Target, the N-terminal domain-containing protein of the bacterial co-chaperone DjlA type: MTREEALNIIGICLTMARVDLEFSQDEKHLLHELCNSISISDKEKGQMKSISGSLSEMVQRVENEDSKNTLVELLSLVAATDGFVDDVEENLLIKVMSNCGIKSDTHPYFGDDGLLDAAKVTEDRENVIVRLQEWASSHPPA

Starting design, a 70-residue minibinder: NELEEARDELEERIEKLEEEGKLTEEQKFDLFIYGYLIDRYRRNIENERNREKVAKLLEEAFEIIEEIEQ

Backbone model:
């Protein structure tokens, strides 16, 4: 995963978190933790504000298979932040997964009913954050 | 237009507060999120839903700033 892909992924996460015009404190705390985990610089925050294109075009710029898996993991964290899953956020997540070629019906975060399982996502949250921090330690901001 | 002027004013006031050392790290982050979302939605401001989102995001960001400046 490149830092450009990571910024793009964070931008997708920010956009999904406000899809319903609500912005909870739990979502703000998660997004803050994600940005801190990659040691986002002030310069990179400026670069993110220049990211162009629709959400779909942003997803298409995530090309590496590891980056696609990271995108799905982080979006799942956002969708499950408050302990239940909103239908709008889940539908968006499933569309993003389809664009990445990742099947929701076989993904570890999805239950037998074909829906995102907030408990499975929450159990993996710390592992996802640690992996992101480890990636960042070898990919410092330029 | 009014939203563009408000967005420009927001950025000026954020920059001033940052130069004065008046922003906590949490406040800097919150204002960054609002700035990011405002910039995404205002790129297609002719869309009425995007206009509503920008107006609401601006209002929320100015509330944060006004609390700091009290």
């Amino acid at each position: 995963m490149t830092r450009e892909e990571a910024l793009n992924i964070i931008g997708i996460c920010l956009t999904m978190a406000r899809v319903d015009l609500e912005f909870s404190q739990d979502e703000k705390h998660l997004l803050h933790e994600l940005c801190n985990s990659i040691s986002i610089s002030d310069k990179e925050k400026g670069q993110m504000k220049s990211i162009s294109g629709s959400l779909s075009e942003m997803v298409q710029r995530v090309e590496n298979e590891d980056s696609k898996n990271t995108l799905v993991e982080l979006l799942s964290l956002v969708a499950a932040t408050d302990g239940f899953v909103d239908d709008v956020e889940e539908n968006l997540l499933i569309k993003v997964m389809s664009n990445c070629g990742i099947k929701s019906d076989t993904h570890p975060y999805f239950g037998d009913d074909g829906l995102l399982d907030a408990a499975k996502v929450t159990e993996d949250r710390e592992n996802v954050i640690v992996r992101l921090q480890e990636w960042a330690s070898s990919h410092p901001p330029a | 237009n009014e939203l563009e002027e408000a967005r420009d004013e927001l950025e000026e006031r954020i920059e001033k507060l940052e130069e004065e050392g008046k922003l906590t790290e949490e406040q800097k982050f919150d204002l960054f999120i609002y700035g990011y979302l405002i910039d995404r939605y205002r790129r297609n401001i002719e869309n009425e839903r995007n206009r509503e989102k920008v107006a609401k995001l601006l209002e929320e960001a100015f509330e944060i700033i006004e609390e700091i400046e009290q």

The site on the target combined a largely nonpolar surface (G11, L14, T15, F23, L31, C35, M48) with charged side chains such as K28, D42, K45 and K49, and with loops at V19–F23 and I51–S54. The binder met it mainly through helix 2, where F29, F32, I33 and Y36 supplied much of the packing, while helices 1 and 3 added salt bridges. All structures, and all gains, losses and ties described here, were computational estimates rather than measurements. Below, target residues are labelled as such, and all others belong to the binder.

In our computational screen, design 1, carrying D39N and R40H in helix 2, was predicted to bind more strongly than the starting design. D39 had formed a salt bridge with target K49, which the neutral N39 only grazed. R40 had hydrogen-bonded to the backbone of target G53, whereas H40 rested against target T15 and S54. Y36 also gained a hydrogen bond to target T15, and R7 no longer sat near the like charge of target K49. These changes may have outweighed the lost polar contacts, though neither mutation could be credited separately. This became the current lead.

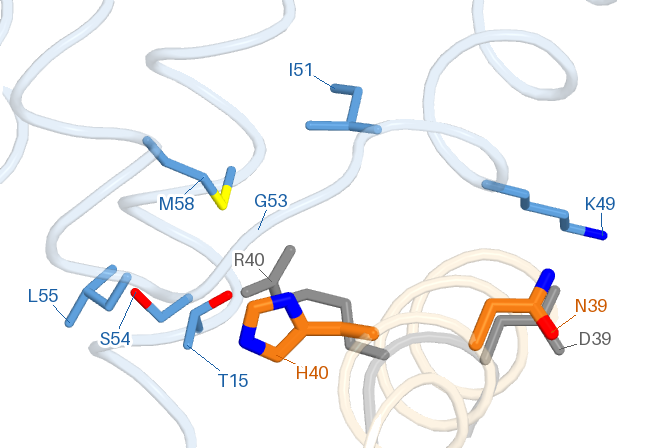
R40H and D39N near target T15, K49, G53 and S54, with old side chains in gray, new ones in orange and target residues in blue. These views use one predicted model apiece and draw its polar contacts as dashes; some don't hold up in repeat predictions, and the text doesn't count them.

Against the current lead, I33L in design 2 was predicted to make a better binder. In helix 2, I33 had touched target L14 and F23; leucine kept both and also reached target K28 and L31. Nearby, F32 picked up target L14 and Y34 picked up target F23. Leucine has the same size as isoleucine but branches farther from the backbone, so the gain probably came from shape. The mutation was kept.

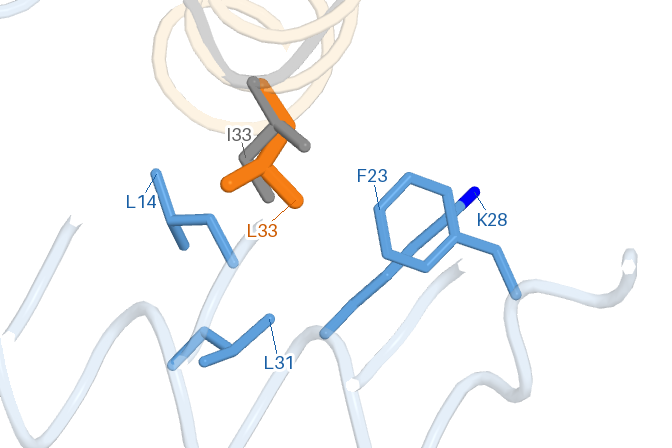
I33L among target L14, F23, K28 and L31.

Y36S, in design 3, was expected to weaken binding greatly. From the middle of helix 2, the tyrosine had lain against target G11, L14 and M48 while hydrogen-bonding to target T15 and the backbone of target G11. Serine touched only target K49. Glycine leaves room on a helix surface for a large ring to approach the backbone, and serine was presumably too short to use that space. Y36 stayed.

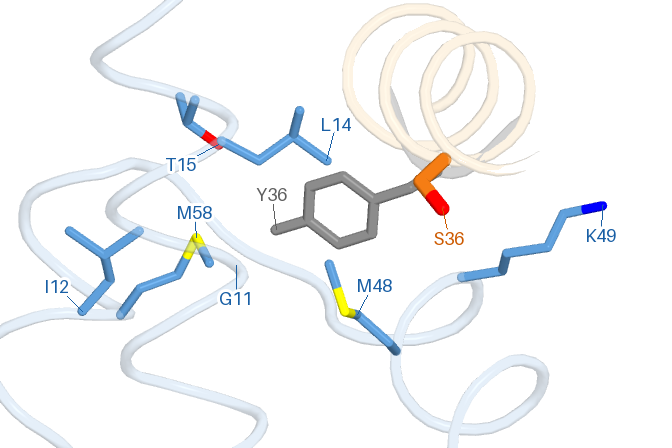
Y36S beside target G11, L14, T15, M48 and K49.

In design 4, with E26S and H40S, the modelled bond with the target was far weaker than in the current lead. Of these helix 2 residues, E26 had only brushed target Q25 and H32, while H40 had sat against target T15 and S54. The variant could not be placed reliably on the target, so its contacts were unknown. Losing the histidine seemed the likelier cause, but the pair did not isolate it. Both mutations were dropped.

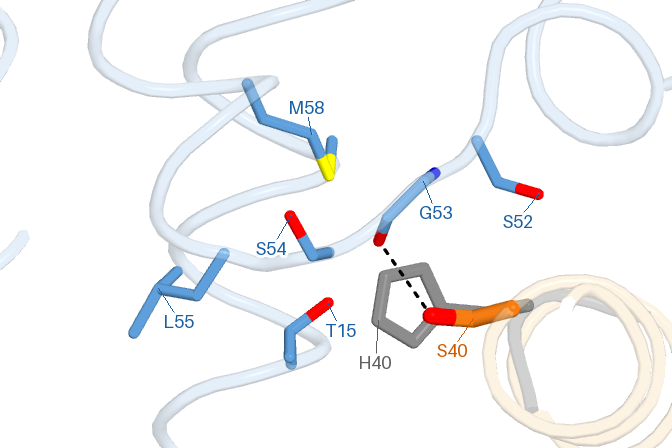
H40S facing target T15 and the stretch from S52 to L55.

Scoring H40M alone, as design 5, suggested much poorer binding to the target. Methionine retained the contact with target T15 but not with target S54, and R43 lost its hold on target S50 and the backbone of target K49. A new salt bridge from D30 to target K28 did not compensate. A compact, polar ring apparently suited these hydroxyl-bearing target residues better than a flexible, nonpolar chain, and H40 was retained.

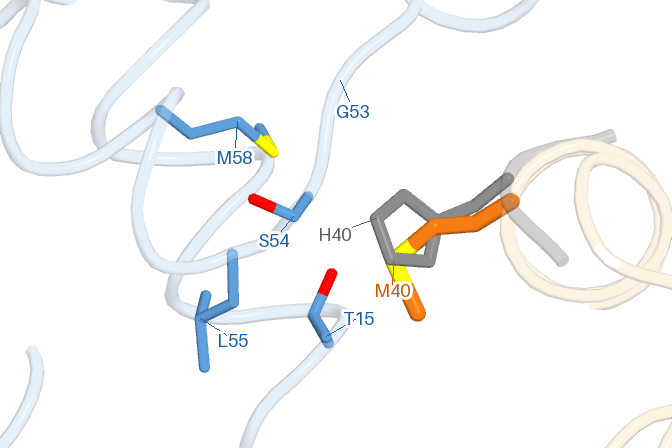
H40M near target T15, G53, S54, L55 and M58.

In the screen, F29V with D30Q, design 6, was predicted to weaken binding sharply. Early in helix 2, F29 had covered target L31, H32 and C35, while D30 had made only glancing contact with target K28. No trustworthy bound structure emerged. Valine probably could not span the phenylalanine's patch, although removing a negative charge near a lysine may also have mattered. The current lead stood.

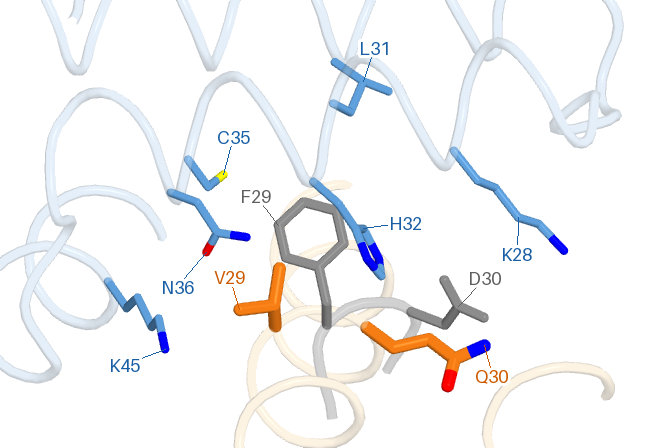
F29V and D30Q opposite target K28, L31, H32 and C35.

Design 7 paired Y36G with R43D and was predicted to be a far poorer binder than the current lead. It removed the ring that had engaged target G11, L14, T15 and M48, along with the arginine late in helix 2 that had hydrogen-bonded to the backbone of target K49 and I51. The resulting placement was too uncertain to read. Glycine tends to destabilize helices, and an aspartate side chain cannot donate hydrogen bonds to backbone carbonyls, so either could have contributed. Neither was kept.

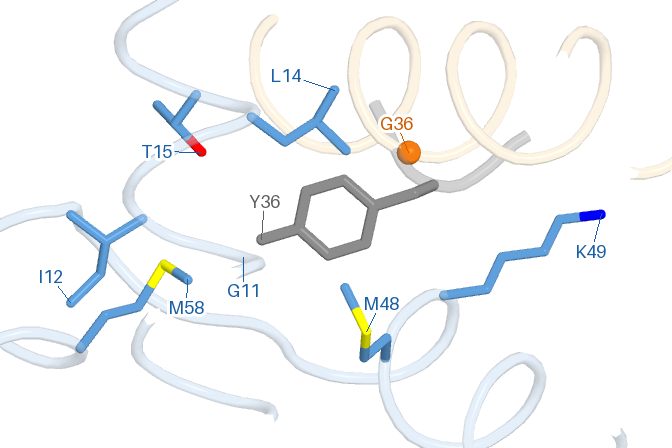
Y36G beside target G11, L14, T15 and M48.

F29K, Y41Q and R43Y, all in helix 2 of design 8, were expected to weaken binding severely. K29 held on to target H32 but lost target L31 and C35, consistent with a charged chain fitting a nonpolar patch badly. Y43 replaced none of the arginine's contacts with target K49, S50 and I51, and Q41 lacked even the faint contact Y41 had made with target T15. Y36 also lost its hydrogen bond to target T15. The blame could not be divided, and the set was discarded.

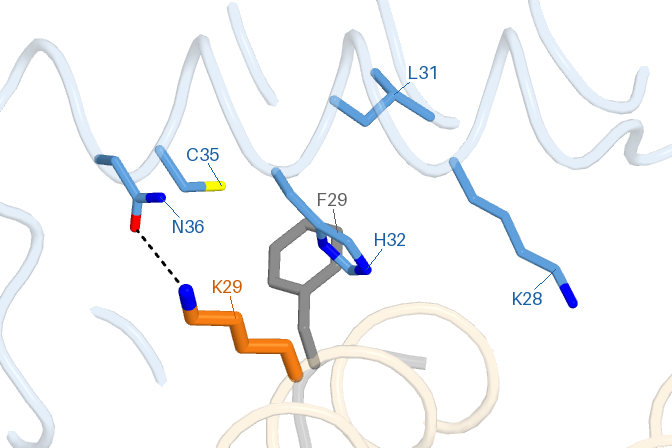
F29K near target K28, L31, H32 and C35.

In the F29L and K56G variant, design 9, computed binding was weaker than in the current lead. Leucine preserved contact with target H32 and C35 but missed target L31, and Y36 lost both of its hydrogen bonds to the target. In helix 3, K56G removed a positive charge near target R18, possibly at a cost in helix stability. Leucine looked like only a partial substitute for the ring, though the glycine clouded that reading. Neither was carried forward.

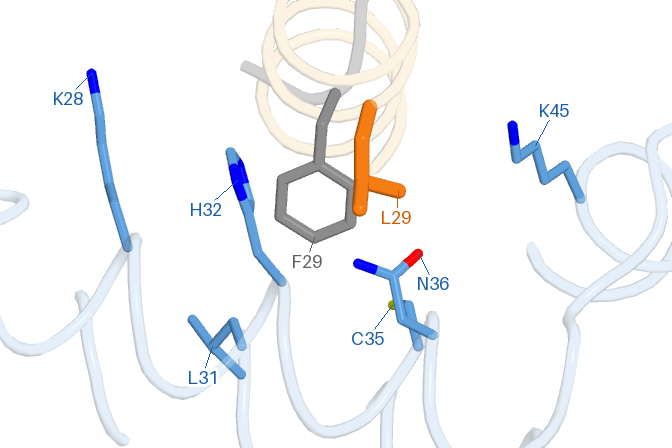
F29L facing target L31, H32 and C35.

Scoring R43Q with I45L, design 10, suggested better binding to the target. Where arginine had bonded to the backbone of target K49 and I51 and leaned on target S50, glutamine bonded to the backbone of target I51 and G53 and leaned on target S52. The shorter, neutral amide may have matched this loop more closely. Position 45, in a binder loop, made no lasting target contact before or after, but an indirect contribution remained possible. Both mutations entered the current lead.

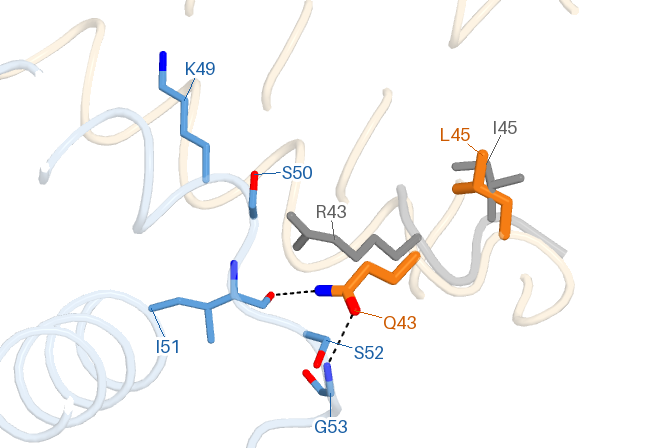
R43Q and I45L with the target segment from K49 to G53.

Against that lead, I14S, E18K and Q27E in design 11 were predicted to leave binding about the same. None of the original residues had steadily contacted the target, and neither did S14 in helix 1 or E27 in helix 2. K18, in helix 1, formed a salt bridge with target D42, and D30 formed another with target K28. Exposed charge pairs often gain little over their interactions with water, which might explain the tie. The current lead was unchanged.

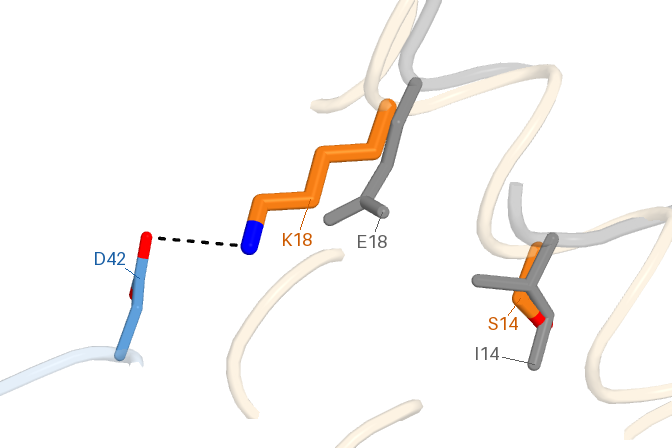
E18K and I14S shown with target D42.

L33M, design 12, was expected to leave binding roughly as it was. In the current lead, L33 touched target L14 and F23. Methionine added target K28 and L31, but both Y36's hydrogen bond and H40's packing with target T15 disappeared. The position seemed to tolerate another nonpolar chain of similar size, with gains and losses perhaps cancelling. Leucine stayed.

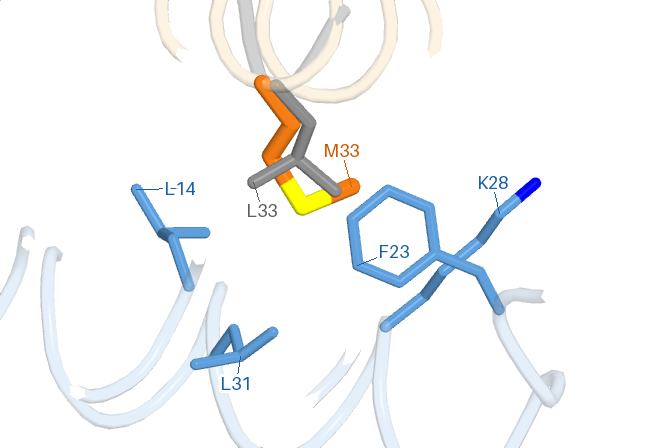
L33M among target L14, F23, K28 and L31.

With F32I, N39T and Y41V in design 13, the predicted bond with the target was far weaker than in the current lead. F32 had nestled against target L14, K45 and M48, N39 had rested on target K49, and Y41 had skimmed target T15. There was no dependable complex to compare. All three replacements branch at the beta carbon, which helices disfavor, so a less stable helix 2 was as plausible a cause as the missing F32 ring. All were rejected.

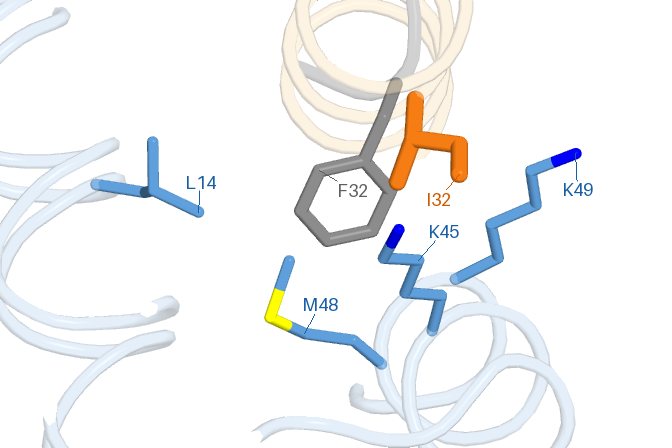
F32I near target L14, K45, M48 and K49.

In our screen, E18K with I65V, design 14, was predicted to leave binding essentially unchanged. Neither position, in helices 1 and 3 respectively, held a steady target contact before or after. K18 did not pair with target D42 this time, suggesting that this salt bridge formed only marginally. The pair was not adopted.

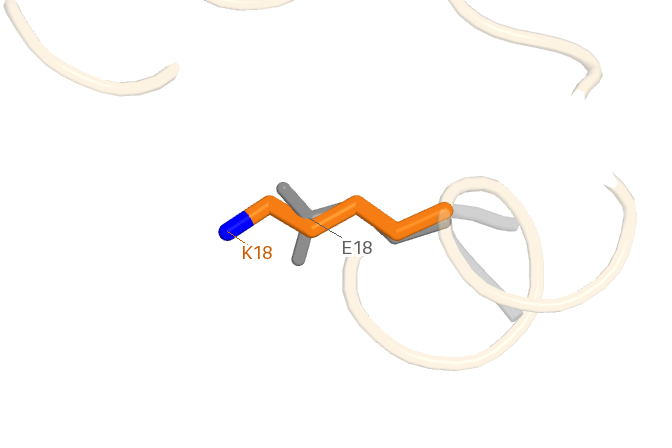
E18K on the binder, with no target residue close enough to be drawn.

K53R, design 15, was predicted to give a binder about equal to the current lead. From helix 3, the lysine had lain against target L21, while arginine kept the charge but found no stable partner on the target. That contact therefore appeared to contribute little. K53 remained.

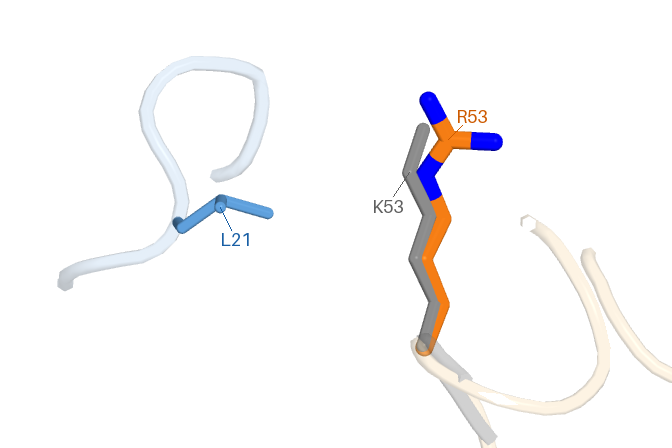
K53R shown with target L21.

Design 16 combined I14S, E18K and E60M and was expected to improve binding. S14 stayed clear of the target, and K18 paired with target D42. In helix 3, position 60 gave up its salt bridge with target R18 for light contact with target L21 and F23. Meanwhile L37 left target R18, D30 formed a salt bridge with target K28, and both D30 and L33 packed against that lysine. Design 11 had shared the helix 1 mutations and both new salt bridges without a gain, which pointed toward E60M. However, that design also carried Q27E, and methionine's faint contacts hardly explained the result. All three mutations joined the current lead.

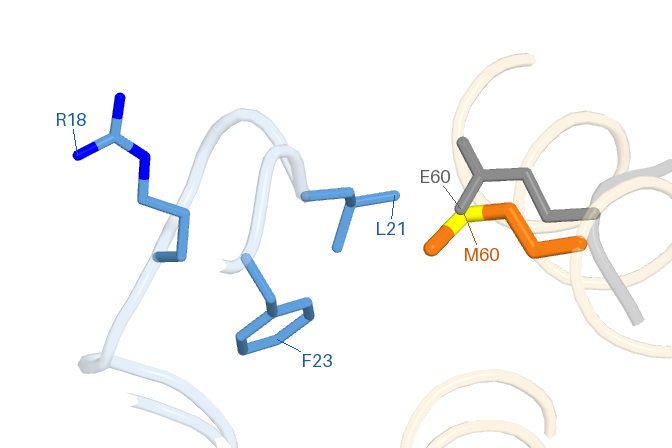
E60M near target R18, L21 and F23.

In the F29H and M60V variant, design 17, modelled binding was much weaker than in the current lead. H29 touched target H32 but not target L31 or C35, and V60 lost methionine's light contacts. Backbone hydrogen bonds from Q43 to target I51 and from K56 to target D20 also vanished. A smaller, more polar ring seemed inadequate at position 29, although valine may have shared the responsibility. Both were dropped.

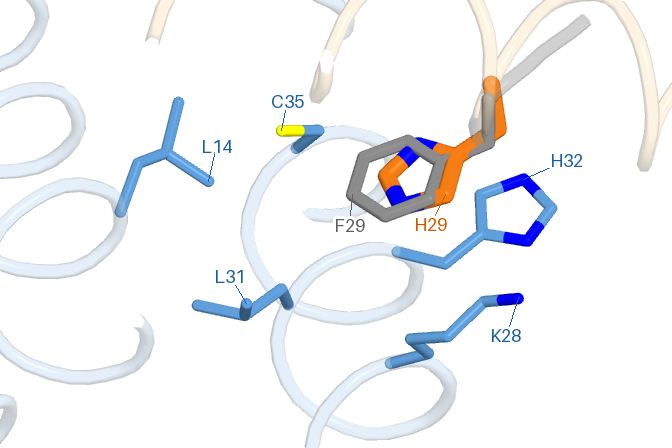
F29H opposite target L14, K28, L31, H32 and C35.

Scoring F29S with H40N, design 18, suggested far poorer binding to the target. Of the phenylalanine's partners, S29 kept only target H32. N40 exchanged packing against target T15 and S54 for a hydrogen bond to the backbone of target G53. Between them, Y36 lost both hydrogen bonds and L37 lost target T15, as though removing the two rings had unseated helix 2. Neither mutation was kept.

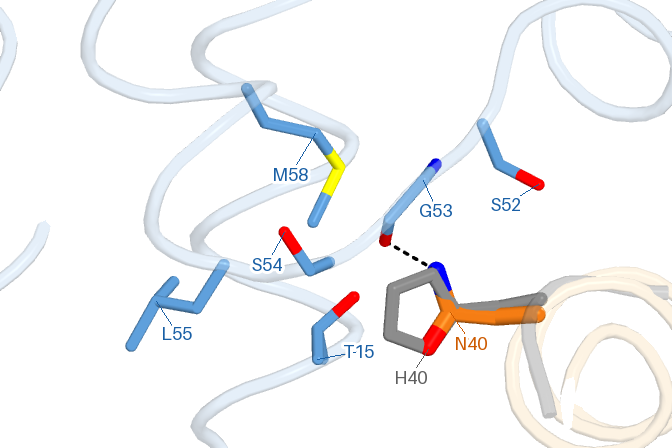
H40N near target T15, G53 and S54.

The best overall was design 16, which carried I14S, E18K, I33L, D39N, R40H, R43Q, I45L and E60M. It was predicted to bind far better than the starting design, with a confidently modelled interface.

Final sequence: NELEEARDELEERSEKLKEEGKLTEEQKFDLFLYGYLINHYRQNLENERNREKVAKLLEMAFEIIEEIEQ

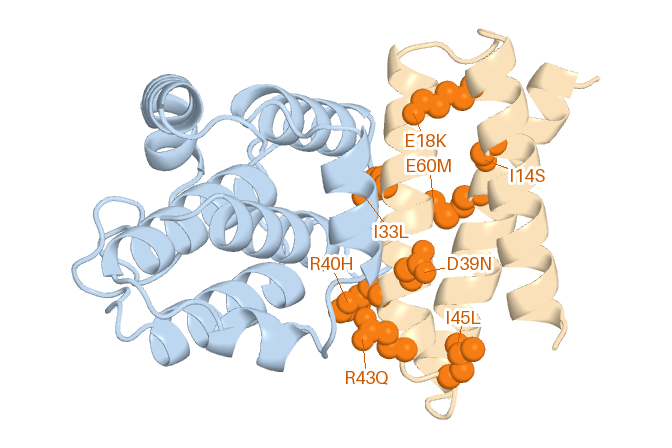
The whole final complex, with the target in pale blue, the binder in pale orange and side chains that differ from the start as orange spheres.

The predictions favored an interface carried by helix 2. It placed F29 across target L31, H32 and C35, F32 against target L14, K45 and M48, and leucine or methionine at position 33 against target L14 and F23. Single mutations gave the clearest support for Y36, which combined packing with hydrogen bonds at target G11 and T15, and for H40, a polar ring beside target T15 and S54. Neutral amides at positions 39 and 43 suited target K49 and the following loop, although each arrived with a second mutation.

At the edges, the favored design paired K18 with target D42, D30 with target K28 and K56 with target E22, and set K53, K56 and L57 against target L21. Extra salt bridges did not reliably improve predicted binding, however. The predictions argued against shrinking Y36 or replacing H40 and, on evidence from combined mutations, against smaller or polar residues at position 29 and glycine or several new beta-branched residues in helix 2.